# Designing a nanobody against a bacterial tellurite resistance protein

## The starting design

The starting nanobody has 117 residues and no reliable modelled position on its target, a bacterial tellurite resistance protein or one domain of it. Every structure and binding effect described here is a computed prediction, not a measurement.

Target sequence: MKSLPPNVAAYKRTDIFTKDTTPKGLLAQHRTLEGVWGKIVVLEGHLTYVIDDNDGETLELSPAQFGVVEPQVIHHVSPQNGVKFYVEFYK

Starting nanobody: QVQLVESGGGLVQSGDSLRLSCTASGRISSDYWMGWYRQAPGKRRELVADIDDDGSTYYADSVKGRFTISRDNTKDTVYLQMNSLKPEDTAVYYCNALHPPKWDDYWGKGTQVTVSS

The predicted pose of the binder on its target:
């Protein structure tokens, strides 16, 4: 998982999601715009983050560990019971 | 829900121009991210161009200077002007719309563009 570049800034975010409110688009493989990075921020609980592109990677996200979405990289998430999270977008 | 319908594809010769349109069946607010992707037989779907909610545009290197993405939010429509077409541009072209706050991701069924030499 790559780090956010030092020269990008947050400009928008999603609503806060729970397991039951996680959009189908996040559960299925998807991607962001070119030039747009994502930061998956977990407020409570745990979220499995799967990078489906490149070499592939699976991470367990929590309040102690956010996820980074590289532009155009195919990924998806699997929320666990009790999770609350959002995605913040950077460019 | 939103349905996306692409139009303007066809068979043309190398050097010709085409203009693709993608119209949403429901209202698309100005905060949607819109894009054009393409997929040639046996290849992965690839980004062609996208336009974010503030009007910033991105282009794949293979189309820079030849293709222009634009949007008309009053018509819920995004366009791809394709100039100086090459046989390598032959693909099914797909429109994509994404609503970031709710992460609503929509795809059209695609329109065929075929460029003969």

Numbering runs sequentially along each chain, without an antibody numbering scheme. All mutations are in the binder, and each design is built on and compared with the best so far, the incumbent.

## The three CDR loops

Are Asp52 to Phe and Tyr58 to Ile, both in CDR2, a gain or a loss for binding?

Result: A predicted loss. The mutations remove a charge and a hydroxyl in favor of hydrophobic side chains. Neither design docks convincingly, so contacts cannot explain the difference.

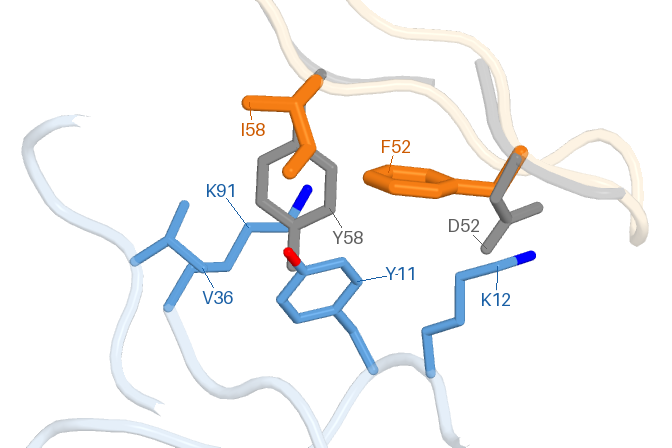
Asp52 to Phe and Tyr58 to Ile near target Tyr11, Lys12, Val36 and Lys91, with the old binder laid onto the new pose (old side chains gray, new orange, target blue). These views use one predicted model apiece and draw its polar contacts as dashes; the text follows the consensus of the predictions, so the two can differ.

Do Met34 to Tyr in CDR1 and Asp50 to Trp in CDR2 help, hurt or make no difference?

Result: They hurt predicted binding. Both add aromatic bulk, but the binder still finds no dependable position, leaving the cause unclear.

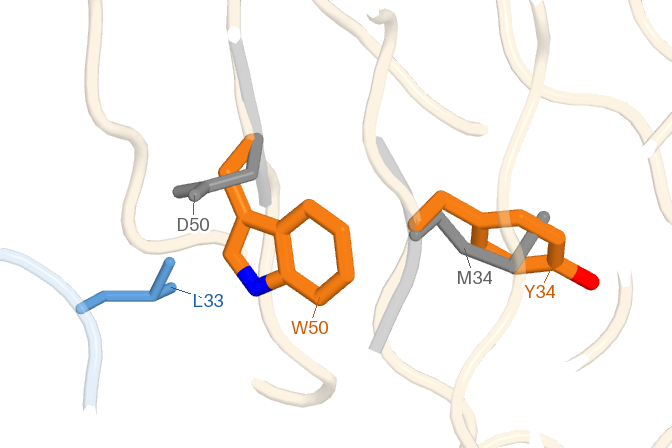
Met34 to Tyr and Asp50 to Trp with target Leu33, the old binder laid onto the new pose.

Are Asp31 to Tyr in CDR1 and Trp103 to Asn in CDR3 bad news for binding?

Result: Yes, they are predicted to be bad news. One loop gains a ring and the other loses one, again without a trustworthy pose to interpret. The starting design remains the incumbent.

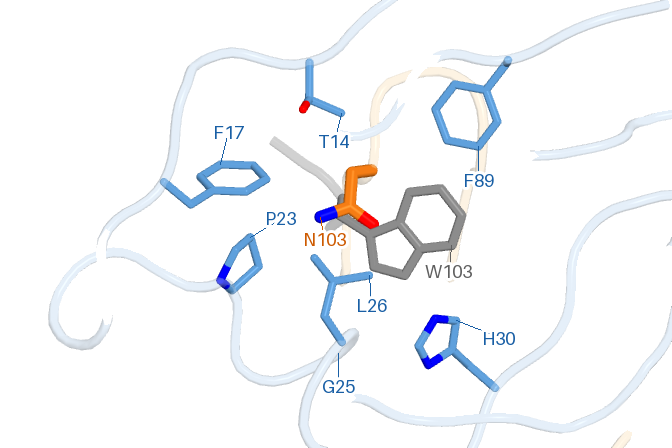
Trp103 to Asn with target Thr14, Phe17, Leu26 and Phe89.

Do Ser56 to Asp in CDR2 and Trp103 to Tyr in CDR3 give the target a stronger partner?

Result: Yes, a stronger predicted partner, and both mutations are kept. A defined pose now emerges. Asp56 forms a salt bridge with target Lys91, while Tyr103 rests against target Thr14, Leu26, His30 and Phe89. Charge pairing and aromatic packing may both contribute, but their shares cannot be separated.

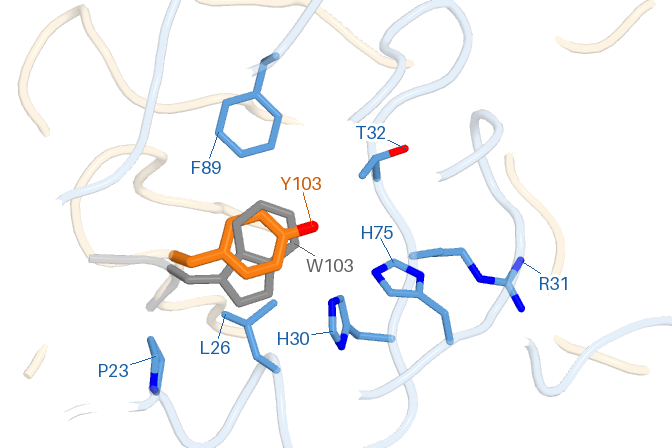
Trp103 to Tyr with target Leu26, His30, His75 and Phe89.

## The CDR2 and CDR3 contact surfaces

Would you call Asp50 to Tyr with Asp52 to Phe, both in CDR2, a gain or a loss?

Result: A large predicted loss. In the incumbent, Asp50 lies against target Leu33 and hydrogen-bonds to the backbone of target Glu34, while Asp52 pairs with target Lys91. With both carboxylates replaced by rings, the pose becomes unreliable. This design alone cannot say which mutation is responsible.

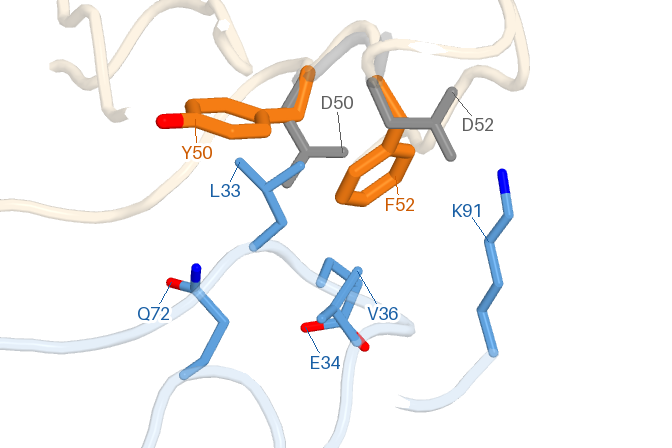
Asp50 to Tyr and Asp52 to Phe, laid onto the earlier pose, with target Leu33, Glu34, Val36 and Lys91.

How do you rate Leu98 to Phe with His99 to Asp in CDR3: helpful, harmful or neutral?

Result: Helpful in the prediction, and both are carried forward. Neither old residue holds a lasting contact with the target. Phe98 now reaches target His30 and Phe89, although Asp99 still has no regular partner. Binder Tyr103 also gains packing against target Phe17 and Val87 and a hydrogen bond to target His75. The pair may seat the whole loop better.

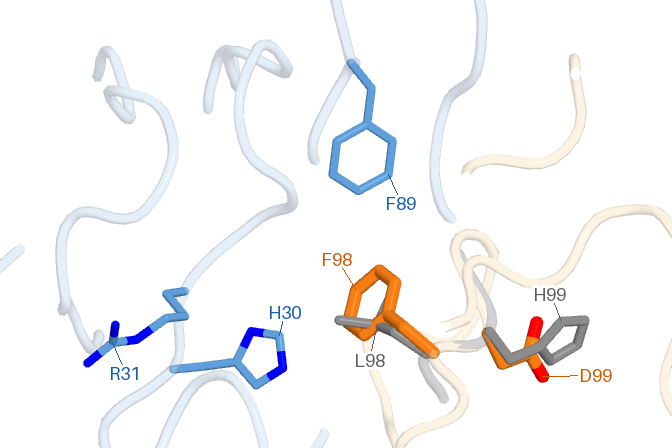
Leu98 to Phe and His99 to Asp with target His30, Arg31 and Phe89.

Is Asp52 to Phe, by itself in CDR2, bad news for binding?

Result: No, it is predicted to be good news, and joins the incumbent. The salt bridge to target Lys91 gives way to a ring lying against that lysine and target Leu33 and Val36. Covering this nonpolar surface seems worth more than the charge pair. Nearby, binder Asp53 replaces Trp33 as the hydrogen-bond partner of target Tyr11, Trp33 replaces Asp53 against target Lys12, and binder Asp54 meets target Tyr11. The earlier losses involving Phe52 may therefore reflect its companion mutations or the different background.

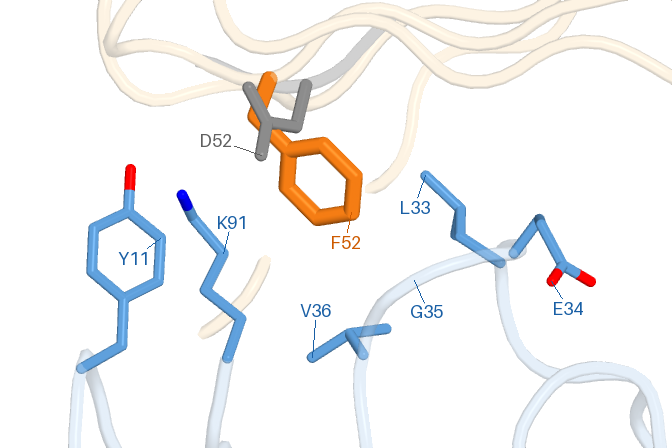
Asp52 to Phe with target Tyr11, Leu33, Val36 and Lys91.

## Around the tip of CDR3

Do Asp50 to Lys in CDR2 and Pro101 to Arg in CDR3 make a stronger partner than the incumbent?

Result: No, a much weaker one by prediction. Beforehand, Asp50 contacts target Leu33 and Glu34, and Pro101 makes a backbone-to-backbone hydrogen bond with target Asp15. Afterwards there is no credible pose. Although both positions lie near acidic target residues, this pair of long, positive side chains does not pay off.

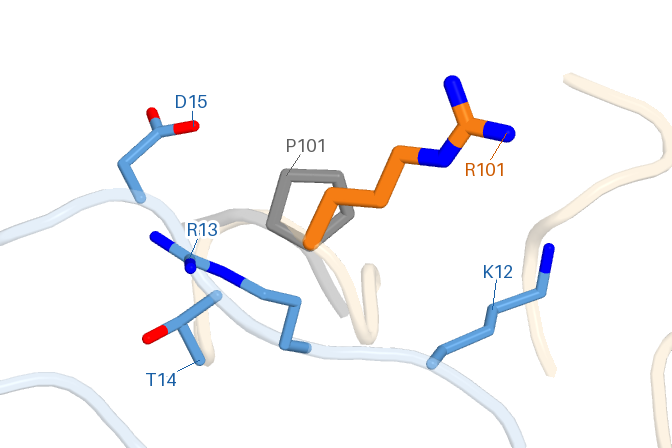
Pro101 to Arg, laid onto the earlier pose, with target Lys12, Arg13, Thr14 and Asp15.

In your view, are Pro101 to His and Tyr103 to Phe, both in CDR3, a gain or a loss?

Result: A large computed loss, with the docking no longer certain. Tyr103 in the incumbent is surrounded by target Thr14, Phe17, Leu26, His30, Val87 and Phe89, and hydrogen-bonds to target His75. Phe keeps the ring but lacks the hydroxyl, while His removes proline's restraint on the backbone. Either could matter.

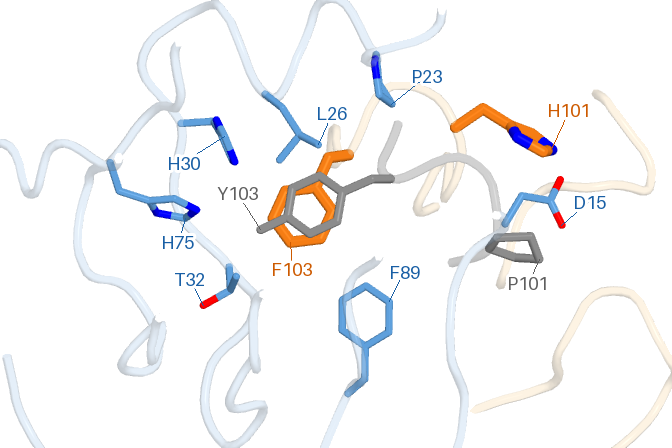
Pro101 to His and Tyr103 to Phe with target Asp15, Leu26, His75 and Phe89.

Do Asp31 to Tyr in CDR1 and Tyr103 to Phe in CDR3 help, hurt or change nothing?

Result: They hurt predicted binding badly, and the pose again becomes doubtful. Asp31 only grazes target Lys12, whereas Tyr103 is deeply engaged. Two losses sharing Phe103 suggest that the hydroxyl's bond to target His75 matters, though neither tests that mutation alone.

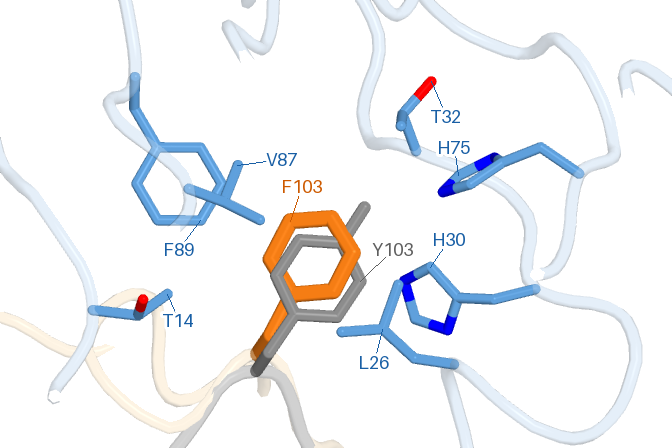
Tyr103 to Phe, laid onto the earlier pose, with target Thr14, Leu26, His75 and Phe89.

## The target loop at residues 33 to 36 and the CDRs

Is Tyr58 to Val in CDR2 bad news for binding?

Result: No, the prediction is good news, and Val58 is kept. Tyr58 covers target Glu34 and Gly35, while the smaller valine touches only Gly35. Three contacts appear: binder framework Tyr37 with target Glu34, binder Phe52 with target Gly35, and binder Tyr103 with target Leu33. In exchange, binder Trp33 and Asp50 leave target Leu33, and Asp50 loses its backbone hydrogen bond. Less bulk may let this target loop settle more comfortably against the binder.

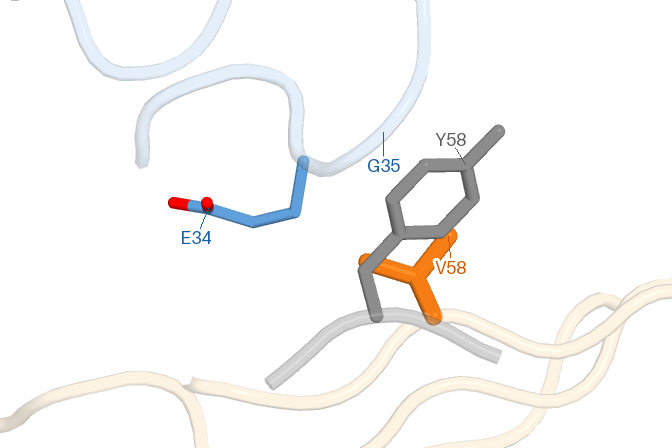
Tyr58 to Val with target Glu34 and Gly35.

Does the target get a stronger partner from Asp50 to Tyr in CDR2 with Pro101 to Val in CDR3?

Result: No, a far weaker predicted partner. Asp50 now only brushes target Glu34, and its replacement packs against target Leu33. Val101 keeps the backbone bond to target Asp15. However, the binder shifts: its Phe52 trades target Gly35 for Leu33, its Tyr37 leaves target Glu34, and its Trp33 leaves target Val36. The new packing apparently does not compensate.

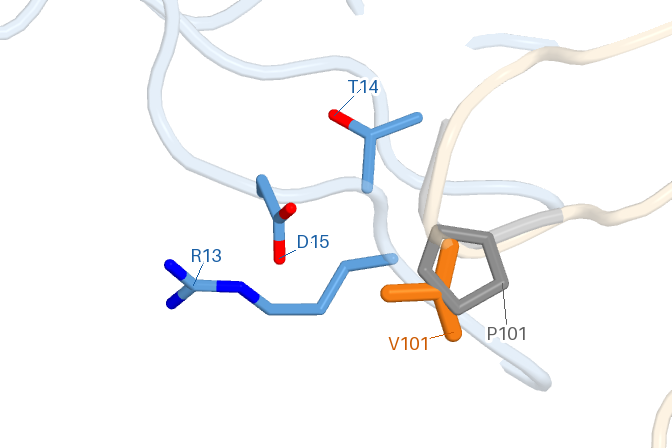
Pro101 to Val with target Arg13, Thr14 and Asp15.

Are Asp99 to Asn and Pro101 to Val, both in CDR3, a gain or a loss?

Result: A large predicted loss, leaving no reliable pose. Asp99 has no consistent target contact to lose, while Pro101 bonds to the backbone of target Asp15. A change in loop shape is plausible, but the role of the charge at 99 remains unknown.

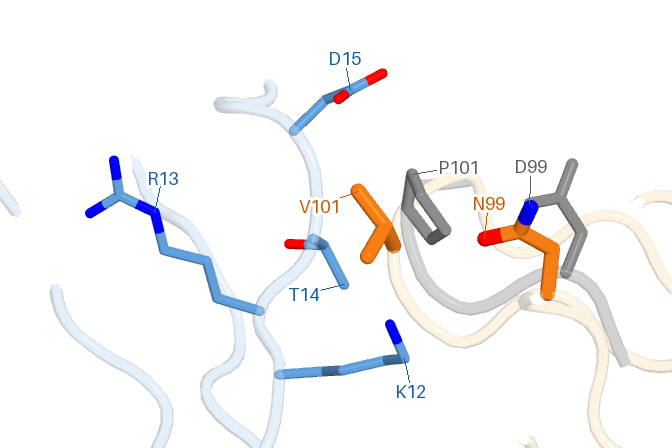
Asp99 to Asn and Pro101 to Val, laid onto the earlier pose, with target Lys12, Arg13, Thr14 and Asp15.

Rate Phe52 to Ile in CDR2: does it help, hurt or do neither?

Result: It hurts greatly in the model. Phe52 spans target Gly35, Val36 and Lys91, but Ile reaches only the lysine. The pose moves, binder Asp53 and Asp54 lose target Tyr11, and binder Tyr37 loses target Glu34. Hydrophobicity alone seems insufficient here without the breadth of a ring.

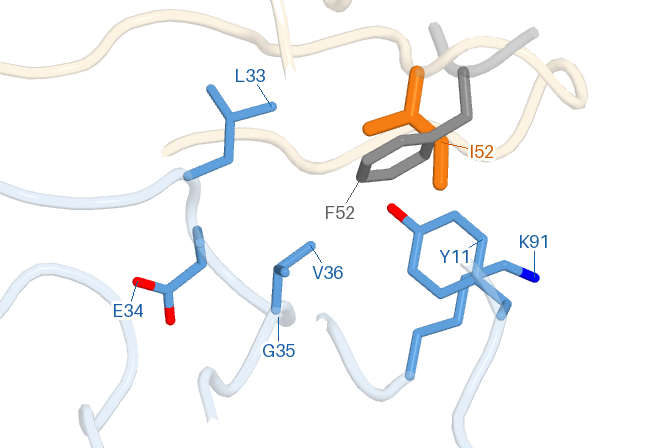
Phe52 to Ile with target Tyr11, Gly35, Val36 and Lys91.

Is Asp50 to Tyr, alone in CDR2, bad news for binding?

Result: Yes, predicted bad news. A glancing contact with target Glu34 becomes packing against target Leu33. Binder Trp33 moves from target Val36 to Leu33, binder Phe52 from target Gly35 to Tyr11, and binder Tyr37 loses target Glu34. Binder Arg44 also comes close to the like-charged target Arg31. The extra bulk probably disturbs the fit.

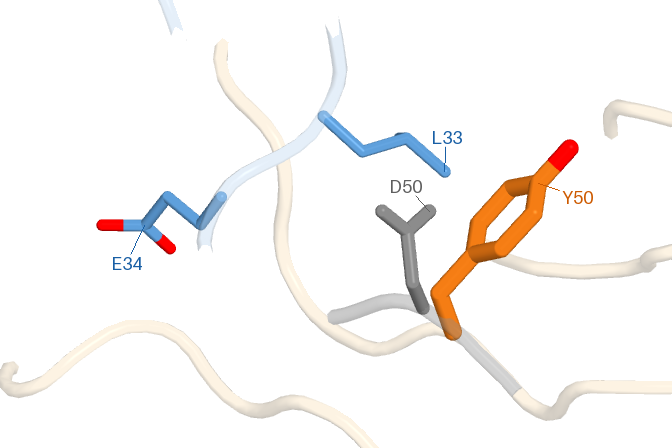
Asp50 to Tyr with target Leu33 and Glu34.

Does Pro101 to Val, alone in CDR3, give the target a stronger partner?

Result: No, a much weaker one is predicted. The backbone bond to target Asp15 survives, yet binder Tyr37, Phe52 and Tyr103 lose target Glu34, Gly35 and Leu33, respectively. Proline may hold CDR3 in a shape that positions the wider interface, which would fit the losses in every design that replaces it.

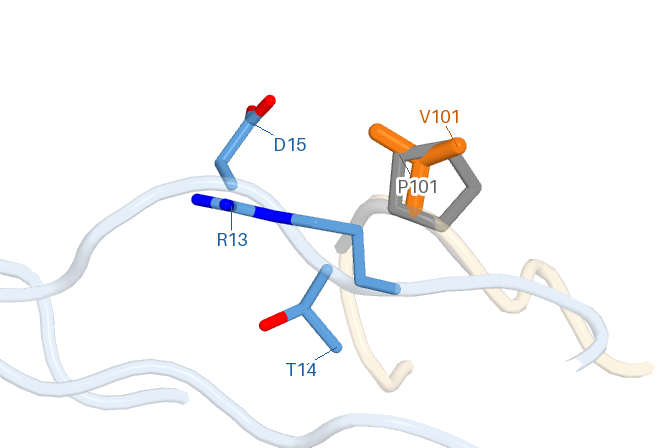
Pro101 to Val with target Arg13, Thr14 and Asp15.

Would you expect a gain or a loss from Asn96 to Phe in CDR3?

Result: A predicted loss. A hydrogen bond to target Arg31 is exchanged for packing against target Leu33. Binder Trp33 also meets that leucine, and binder Tyr37 gains a hydrogen bond to target Gln72. However, binder Tyr37, Phe52 and Tyr103 again lose target Glu34, Gly35 and Leu33. The ring seems to displace better contacts than it supplies.

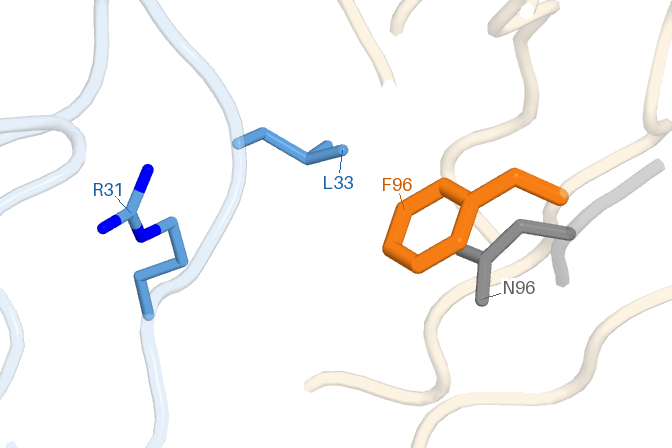
Asn96 to Phe with target Arg31 and Leu33.

## The whole interface

The best design is the incumbent established by Tyr58 to Val. It also carries Asp52 to Phe, Ser56 to Asp, Leu98 to Phe, His99 to Asp and Trp103 to Tyr. Its predicted binding is far better than the start's, with moderate confidence in the modelled interface.

Final nanobody: QVQLVESGGGLVQSGDSLRLSCTASGRISSDYWMGWYRQAPGKRRELVADIFDDGDTVYADSVKGRFTISRDNTKDTVYLQMNSLKPEDTAVYYCNAFDPPKYDDYWGKGTQVTVSS

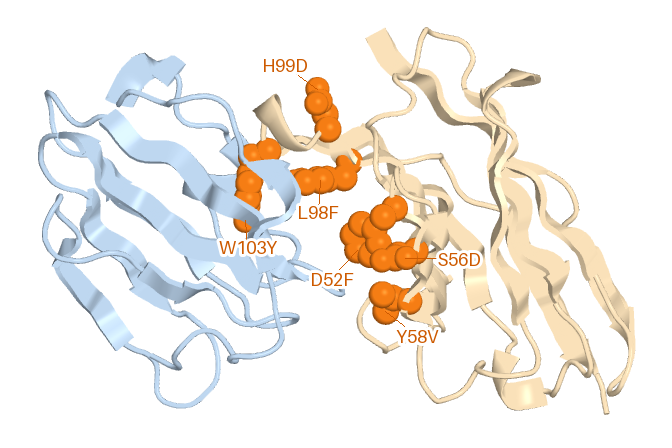
The final complex, with the target pale blue, the binder pale orange and side chains that differ from the start as orange spheres.

The predictions favor aromatic anchors in both CDR2 and CDR3. Binder Phe52 covers target Gly35, Val36 and Lys91. Binder Tyr103 fills a largely hydrophobic site including target Phe17, Pro23, Leu26, Leu33, Val87 and Phe89, and hydrogen-bonds to target His75. Binder Trp33, Phe98 and Pro100 add packing around target Phe89.

Complementary polar groups surround these anchors. Binder Asp53 pairs with target Lys12, binder Asp54 and Asp56 with target Lys91, and binder Lys102 with target Asp15. Binder Asn96 and Asp105 both engage target Arg31. Most of these contacts are not tested individually.

The predictions also favor proline at binder position 101 and a compact valine at 58, with framework Tyr37 and Leu47 resting against target Glu34. They argue against bulky side chains at binder positions 50 and 96, against giving up the ring at 52 and, less certainly, against removing the hydroxyl at 103.